# A nanobody interface on a bacterial pRiA4b Orf3-like protein

A tryptophan on a helix, close to an aspartate-rich pair of loops, marked the site examined on this target, a bacterial plasmid pRiA4b Orf3-like domain-containing protein. All structures and outcomes here were computed by structure prediction, and none was measured in an assay.

Target sequence: MKSYIIRIELEHSDPLVWRKVVMPAGATFNMLHDIVQQVSNFQSGYPSEGYHLFEFDLTEDGIRVTNDEEAYQEHQHFKKNKKMFAERLKNMEPKHKKYEEAYQERLSLVVRKPSSIKMDEFLEKHRELVYNYDFGDGWQFRIKLETIVDDYYFGFPTLLDGAETAPPEDVGGIPGFYEFLRIYRDKKHAEHKEIKDWADSQYFIEYDPDATNSQLKSRMYKKTEWDKIHHENYKVIEDKYRKN

Starting nanobody sequence: QVQLQESGGGLVQAGGSLRLSCAASGSTSRIQYMGWYRQAPGKEREFVAGIASVGGTNYADSVKGRFTISRDNAKNTVYLQMNSLKPEDTAVYYCAVALKLLAFLMGGSPDVVDYWGQGTQVTVSS

Predicted starting complex, target first:
Amino acid sequence: MKSYIIRIELEHSDPLVWRKVVMPAGATFNMLHDIVQQVSNFQSGYPSEGYHLFEFDLTEDGIRVTNDEEAYQEHQHFKKNKKMFAERLKNMEPKHKKYEEAYQERLSLVVRKPSSIKMDEFLEKHRELVYNYDFGDGWQFRIKLETIVDDYYFGFPTLLDGAETAPPEDVGGIPGFYEFLRIYRDKKHAEHKEIKDWADSQYFIEYDPDATNSQLKSRMYKKTEWDKIHHENYKVIEDKYRKN
Amino acid sequence: QVQLQESGGGLVQAGGSLRLSCAASGSTSRIQYMGWYRQAPGKEREFVAGIASVGGTNYADSVKGRFTISRDNAKNTVYLQMNSLKPEDTAVYYCAVALKLLAFLMGGSPDVVDYWGQGTQVTVSS
């Protein structure tokens, strides 16, 4: 069946944290969000939904795809009151107009819920998607379309390749992540035990592709959107995309 | 959103003791770090003590051995036991909350604090 091979890269990581995944076509942006969560150490994917806000930036299409309910309400308010916003901008001092124009441009973007919109046309059109997660920690991922294939038969995503350990939830962005890793990997560090206990409390693991694939497969035993895409998982014993 | 309520401040003689309390309410499930800072008149706010959600503690050098931070997870409350108080300990004491592990890793930089209390006055007479 039609499937995408994508490359997911964590911006500002060095060495680069990346994952290569094959996934069935026909997925929503919520399912794509779930893949990013599952190939990382974050905790906002199924079944633990809603710890942090996320967004896919489709500004070129006039769209924001986000779980942020407040963003939806702000867009509706802007749409209902366009004359008021236009008058505000008209009466604004020239030195402030640039900021107000940018603010109103962002409010004009249509807000879509991640589960209400499929990613296929946007991934194929742009060849790249931007995913922002946890606006406090400021995680940004680039999701690049590498190849379209027609010989993947699983109804769930499969990790094909990757490198480097992904950040845990609430570590404090890039600076917190690398300081965490330094202590986590140094058993002689005075704070190692506390950091290890913290990591264990959220099921943090260093990069382990087999564990990641076990997690991705286990989602098919739940009533998920993935079940609707593929009906023959029980017939597929081996394929070229999975080792072992 | 987290709201913080400090209590336990007051006037005490040098060598005496006080116990500060800070109760957190609101969206407390994601708190990673709670701490105490202080600000004396004409000085910058400085770190005193902090405790991570998993129990790790940090102390400023000026209070090590005299102050003890502890928490009651059931009440979302942290305590600062202040012993052997000195006139130099006179300040407004602020409770602080951080939602990120970075606060613990940074050793108490105020820049990583997400929520502040209104403060409680501690005055140590000579």

Numbering ran sequentially along each chain, without an antibody scheme. Each step was made on, and compared with, the best design so far, called the baseline. Substituted residues always belonged to the nanobody, whose binding loops were CDR1, CDR2 and CDR3.

## CDR3 and the target's acidic loop

Step 1 changed glycine 56 to aspartate and leucine 102 to phenylalanine. Gly56 had grazed target Glu194, while Leu102 had made a backbone hydrogen bond with target Val171 and lain against Gly172 and Gly176. The pair was predicted to be very damaging, and no reliable pose emerged. Charge repulsion at Glu194 or crowding by the ring could have been responsible.

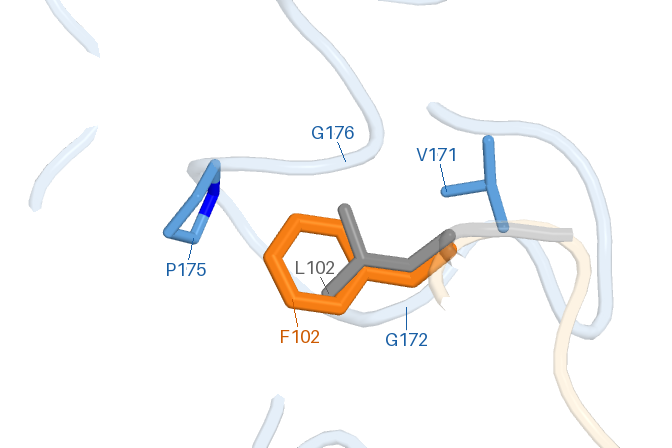
Leucine 102 to phenylalanine near target Val171, Gly172 and Gly176, with the old side chain gray, the new one orange and target residues blue. The close-ups each come from a single predicted structure, whose polar contacts are dashed; the discussion ignores those that don't recur across predictions.

Step 2 converted arginine 30 to glycine and lysine 100 to leucine. Arg30 had rested on target Tyr51, and Lys100 had formed salt bridges with target Asp134, Asp137 and Asp170. Predicted affinity decreased sharply. The complex could not be modelled confidently, plausibly because the aspartates had lost their countercharge.

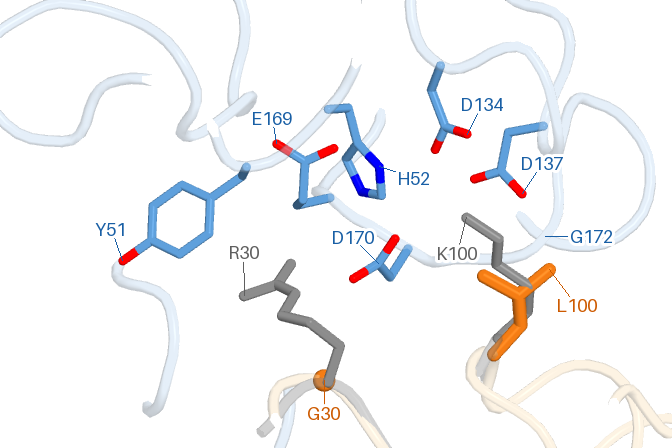
Lysine 100 to leucine and arginine 30 to glycine, overlaid on the baseline pose near target Tyr51, Asp134, Asp137 and Asp170.

Step 3 took serine 53 to asparagine and leucine 102 to tyrosine, at positions that had brushed target Trp198 and covered target Gly172 and Gly176, respectively. The variant ranked worse. Asn53 made no lasting contact. Tyr102 kept the backbone bond but traded Gly172 for Pro175, and nanobody Leu105 lost Gly176, suggesting that the ring disturbed a close fit.

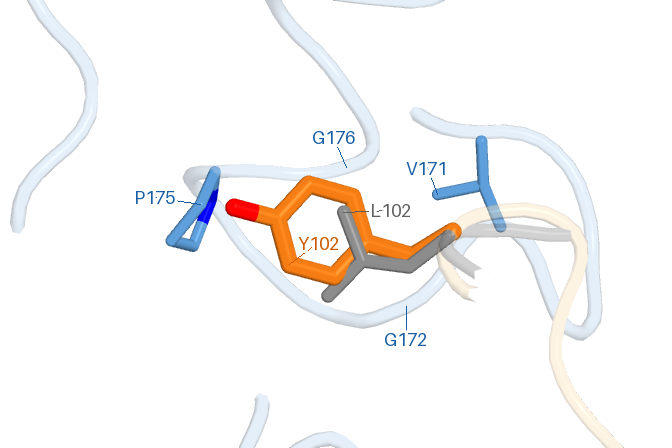
Leucine 102 to tyrosine beside target Val171, Gly172, Pro175 and Gly176.

## CDR2 and the tryptophan helix

Step 4 combined valine 54 to threonine, proline 110 to isoleucine and valine 113 to isoleucine. Only Val54 had touched the target consistently, at Trp198. The set was predicted to be helpful and became the baseline. Thr54 kept that packing, and both it and the backbone of nanobody Gly56 gained hydrogen bonds to target Glu194. Adding a hydroxyl with little change in shape may have suited this polar edge, although the isoleucines, still without steady contacts, could have contributed.

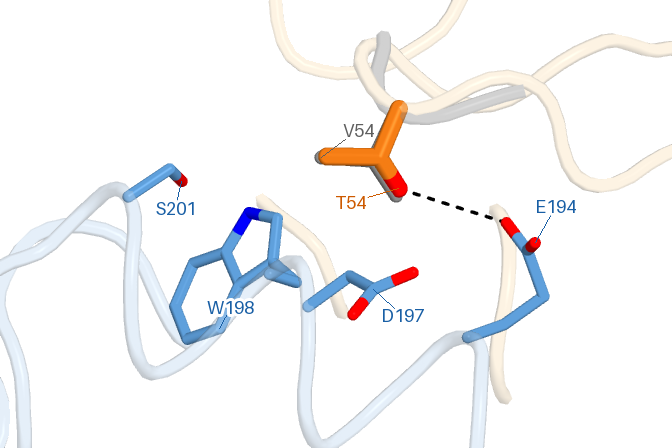
Valine 54 to threonine near target Glu194, Asp197, Trp198 and Ser201.

## Side chains along CDR3

Step 5 introduced serine 53 to valine, leucine 101 to phenylalanine and leucine 105 to phenylalanine. Ser53 had skimmed target Trp198, Leu101 had nestled among target Val171, Ile195 and Trp198, and Leu105 had met target Gly176, Glu179 and Phe180. This design ranked far worse. Val53 remained marginal, Phe101 lost Val171, and Phe105 left Gly176 for Ile183 and Ile195. The hydrophobic patch perhaps accommodated leucines better than rigid rings.

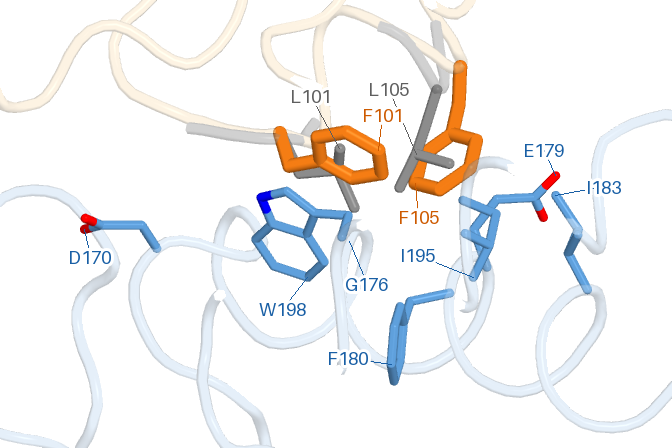
Leucine 101 and leucine 105 to phenylalanine among target Phe180, Ile183, Ile195 and Trp198.

Step 6 changed arginine 30 to asparagine, leucine 99 to isoleucine and lysine 100 to arginine. Arg30 had engaged target Tyr51 and Asp170, Leu99 had just reached Asp170, and Lys100 had bridged the aspartate cluster. Together they were predicted to be highly harmful, leaving no dependable pose. Arginine preserved the charge at 100, but its broader tip may have fitted poorly.

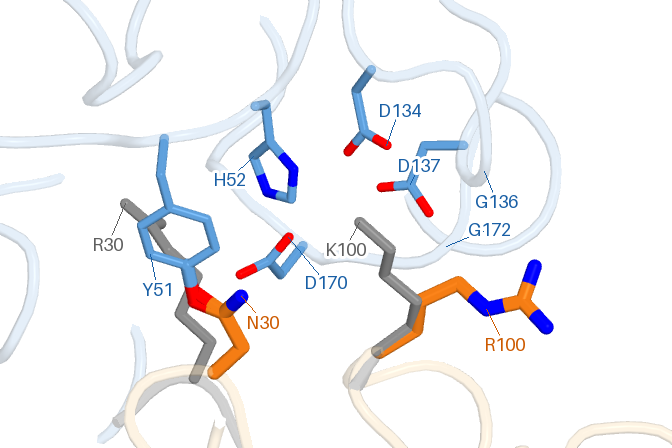
Lysine 100 to arginine and arginine 30 to asparagine near target Tyr51, Asp134, Asp137 and Asp170.

In step 7, lysine 100 to arginine accompanied leucine 102 to serine and phenylalanine 104 to tyrosine. Lys100 had held the target aspartates, Leu102 had covered target Gly172, and Phe104 had leaned on target Glu191. Predicted affinity decreased steeply, and the placement became uncertain. The recurrence cast suspicion on Arg100, though serine also removed nonpolar bulk.

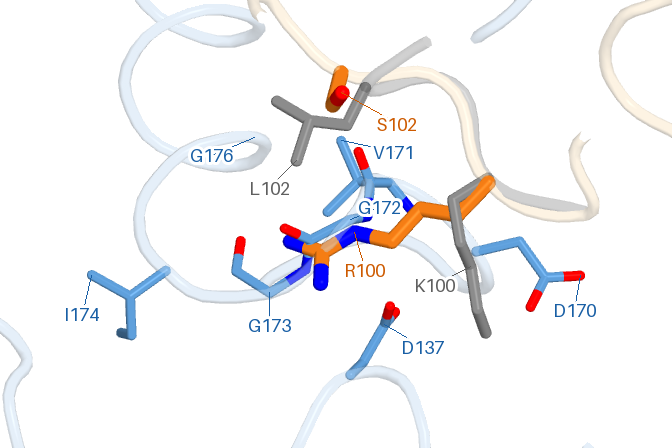
Lysine 100 to arginine and leucine 102 to serine, overlaid on the baseline pose near target Asp137, Asp170 and Gly172.

Step 8 changed methionine 106 to arginine and valine 112 to aspartate, neither of which had steadily contacted the target. The variant ranked better and was carried forward. The new residues also stayed clear, while nanobody Leu101 gained packing on target Phe180. An indirect effect on the loop was possible, but the contacts offered no firm explanation.

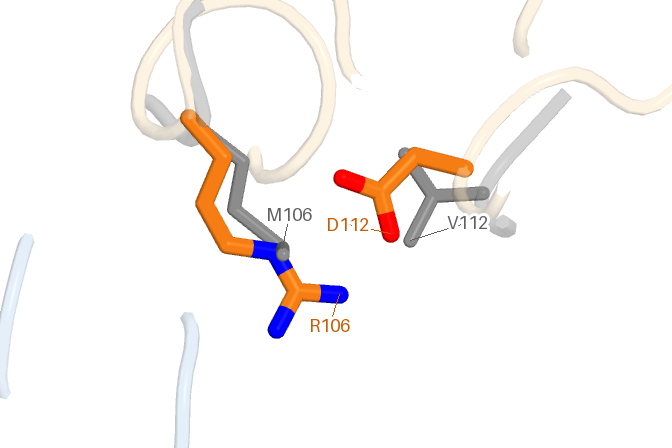
Methionine 106 to arginine and valine 112 to aspartate, with no target residue near enough to draw.

Step 9 paired lysine 100 to leucine with leucine 101 to phenylalanine. Besides the salt bridges of Lys100, this involved the packing of Leu101 on target Val171, Phe180, Ile195 and Trp198. The combination was predicted to be severely damaging and gave no trustworthy pose. Lost charge and added bulk were both plausible causes.

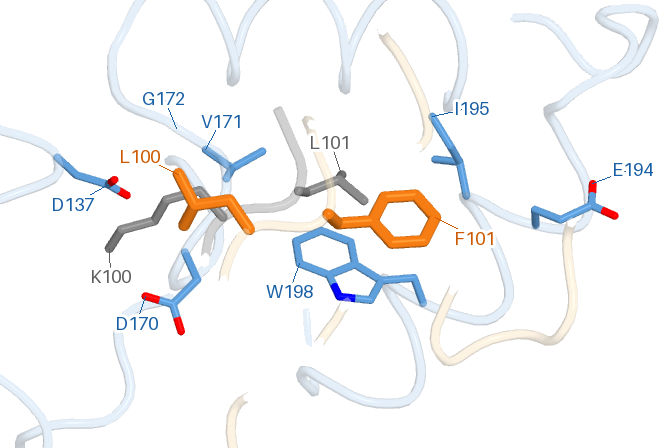
Lysine 100 to leucine and leucine 101 to phenylalanine near target Asp137, Asp170, Ile195 and Trp198.

## CDR2 beside target Trp198

Step 10 made one substitution, alanine 52 to isoleucine, at a position without stable target contact. Predicted affinity increased greatly, and this design became the baseline. Ile52 packed on target Trp198, and nanobody Gln32 gained a hydrogen bond to target Asp170, although Leu101 lost its contact with Phe180. The larger, branched side chain probably filled space beside the indole ring that alanine had left empty.

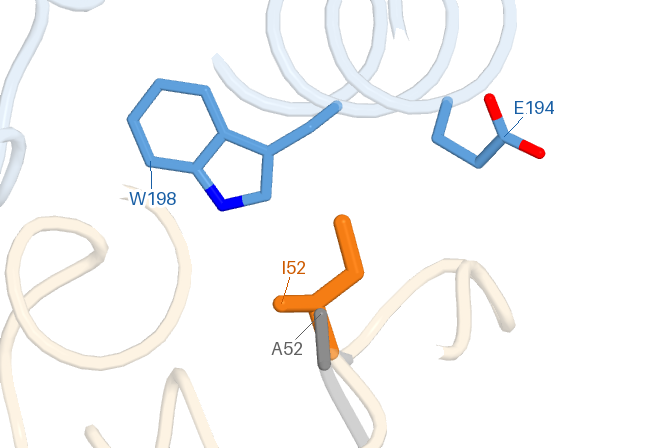
Alanine 52 to isoleucine beside target Glu194 and Trp198.

Step 11 comprised serine 53 to glutamate, threonine 54 to phenylalanine and asparagine 58 to tyrosine. Thr54 by then lay against target Asp197 and Trp198, while Ser53 and Asn58 lightly touched target Trp198 and Glu191, respectively. These substitutions were predicted to be harmful. Glu53 and Tyr58 found no steady partner, and Phe54 exchanged Trp198 for Ser201, so reduced coverage of the tryptophan was a likely factor.

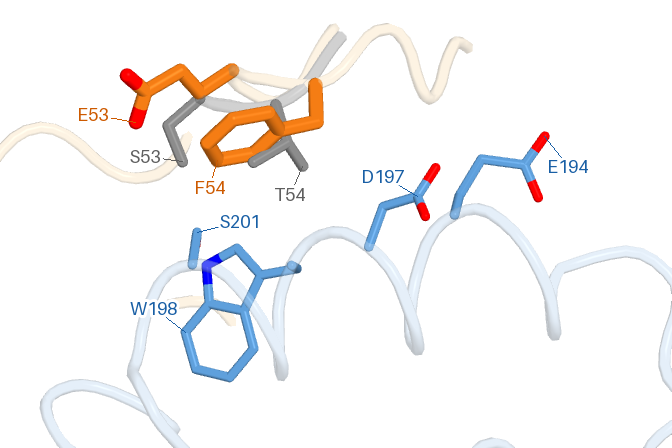
Threonine 54 to phenylalanine and serine 53 to glutamate near target Asp197, Trp198 and Ser201.

## The patch around target Phe180 and Ile195

Step 12 changed leucine 101 to aspartate, phenylalanine 104 to tyrosine and leucine 105 to arginine. The original residues had together covered a target surface including Val171, Phe180, Ile195 and Trp198. The result ranked much worse and lacked a credible pose, probably reflecting the cost of burying charges against nonpolar side chains.

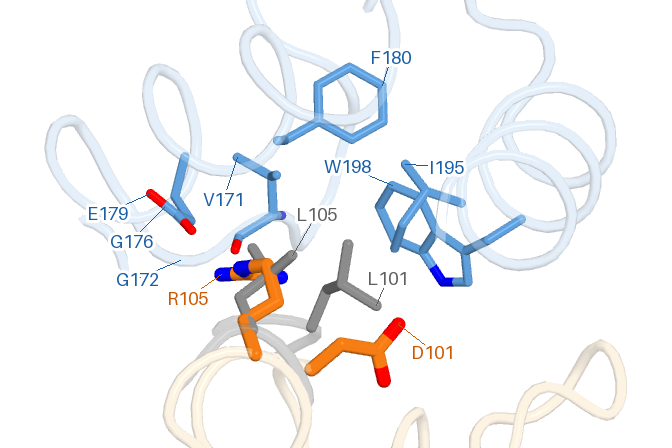
Leucine 101 to aspartate and leucine 105 to arginine, overlaid on the baseline pose near target Val171, Phe180, Ile195 and Trp198.

Step 13 changed only leucine 105 to proline, where the leucine had packed against target Gly176, Glu179 and Phe180. This was predicted to be strongly harmful, and no pose was well supported. Proline had less reach and may also have distorted the loop backbone.

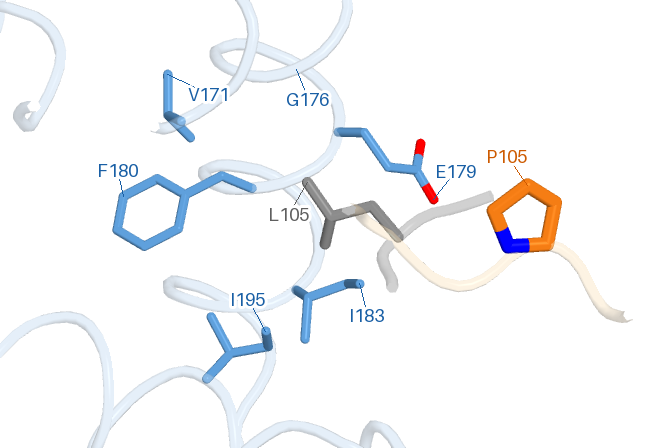
Leucine 105 to proline, overlaid on the baseline pose near target Gly176, Glu179 and Phe180.

Step 14 combined asparagine 58 to aspartate, leucine 102 to arginine and leucine 105 to tyrosine. Asn58 had grazed target Glu191, and the leucines had sat on target Gly172 and Phe180, among others. A large decrease in predicted affinity followed, with the pose unresolved. Bulkier polar groups may have disrupted packing, and Asp58 may have repelled Glu191.

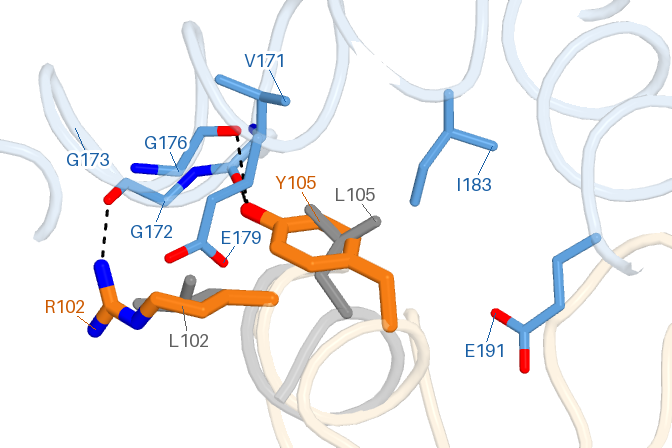
Leucine 102 to arginine and leucine 105 to tyrosine near target Gly172, Gly176 and Glu179.

Step 15 took leucine 105 to asparagine, again at the contact with target Gly176, Glu179 and Phe180. The variant ranked far worse and could not be placed reliably. Because asparagine was broadly similar in shape, the result suggested that nonpolar character mattered here.

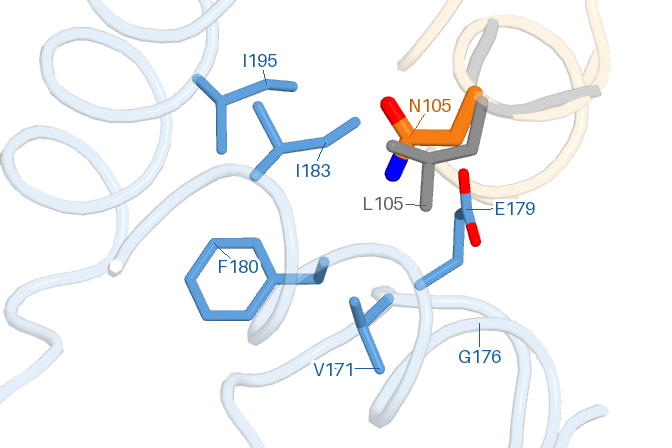
Leucine 105 to asparagine, overlaid on the baseline pose near target Gly176, Glu179 and Phe180.

## CDR2 positions 52 and 54

Step 16 changed isoleucine 52 to threonine and threonine 54 to phenylalanine, both at positions that had packed on target Trp198. The pair was predicted to be very damaging. Thr52 made no persistent contact, and Phe54 packed only on target Ser201. The loss exceeded that in step 11, which shared Phe54, consistent with an important role for Ile52.

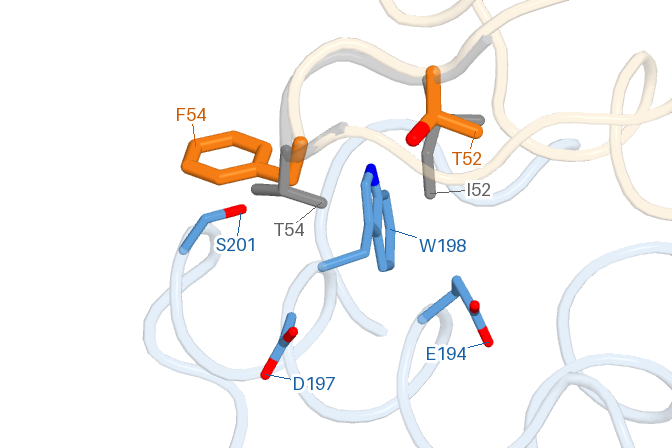
Isoleucine 52 to threonine and threonine 54 to phenylalanine near target Asp197, Trp198 and Ser201.

## The interface as a whole

The best design was that of step 10, which also carried the substitutions of steps 4 and 8. It ranked far better than the start, and its interface was modelled with confidence.

Final nanobody sequence: QVQLQESGGGLVQAGGSLRLSCAASGSTSRIQYMGWYRQAPGKEREFVAGIISTGGTNYADSVKGRFTISRDNAKNTVYLQMNSLKPEDTAVYYCAVALKLLAFLRGGSIDDIDYWGQGTQVTVSS

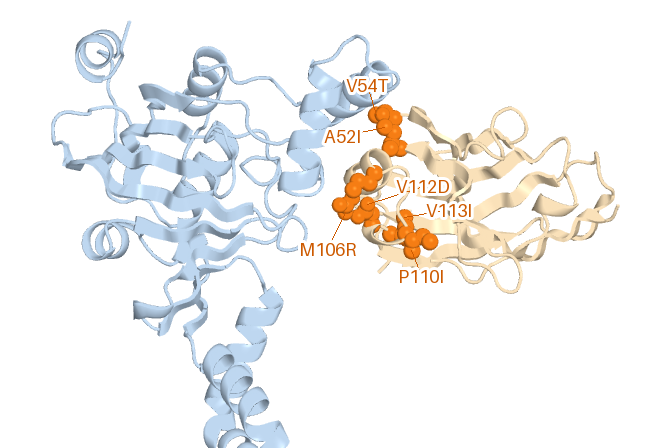
The final complex, with the target pale blue, the nanobody pale orange and side chains that differ from the start as orange spheres.

The predictions favored surrounding target Trp198 with a branched hydrophobic residue at nanobody position 52, a compact one such as threonine at 54, and the hydrogen-bonding Gln32. They favored lysine at 100 for target Asp134, Asp137 and Asp170, although it was never substituted alone. Leucines at 101, 102 and 105 suited the target surface around Val171, Gly172, Phe180 and Ile195, with the backbones of 101 and 102 bonded to Asp170 and Val171. Phe104 and Arg30 completed the interface, but were not tested in isolation either.

The predictions disfavored proline or asparagine at 105 and, on the evidence of combined substitutions, leucine or arginine at 100, aromatic rings at 54, and aromatic, polar or charged replacements for the contacting leucines.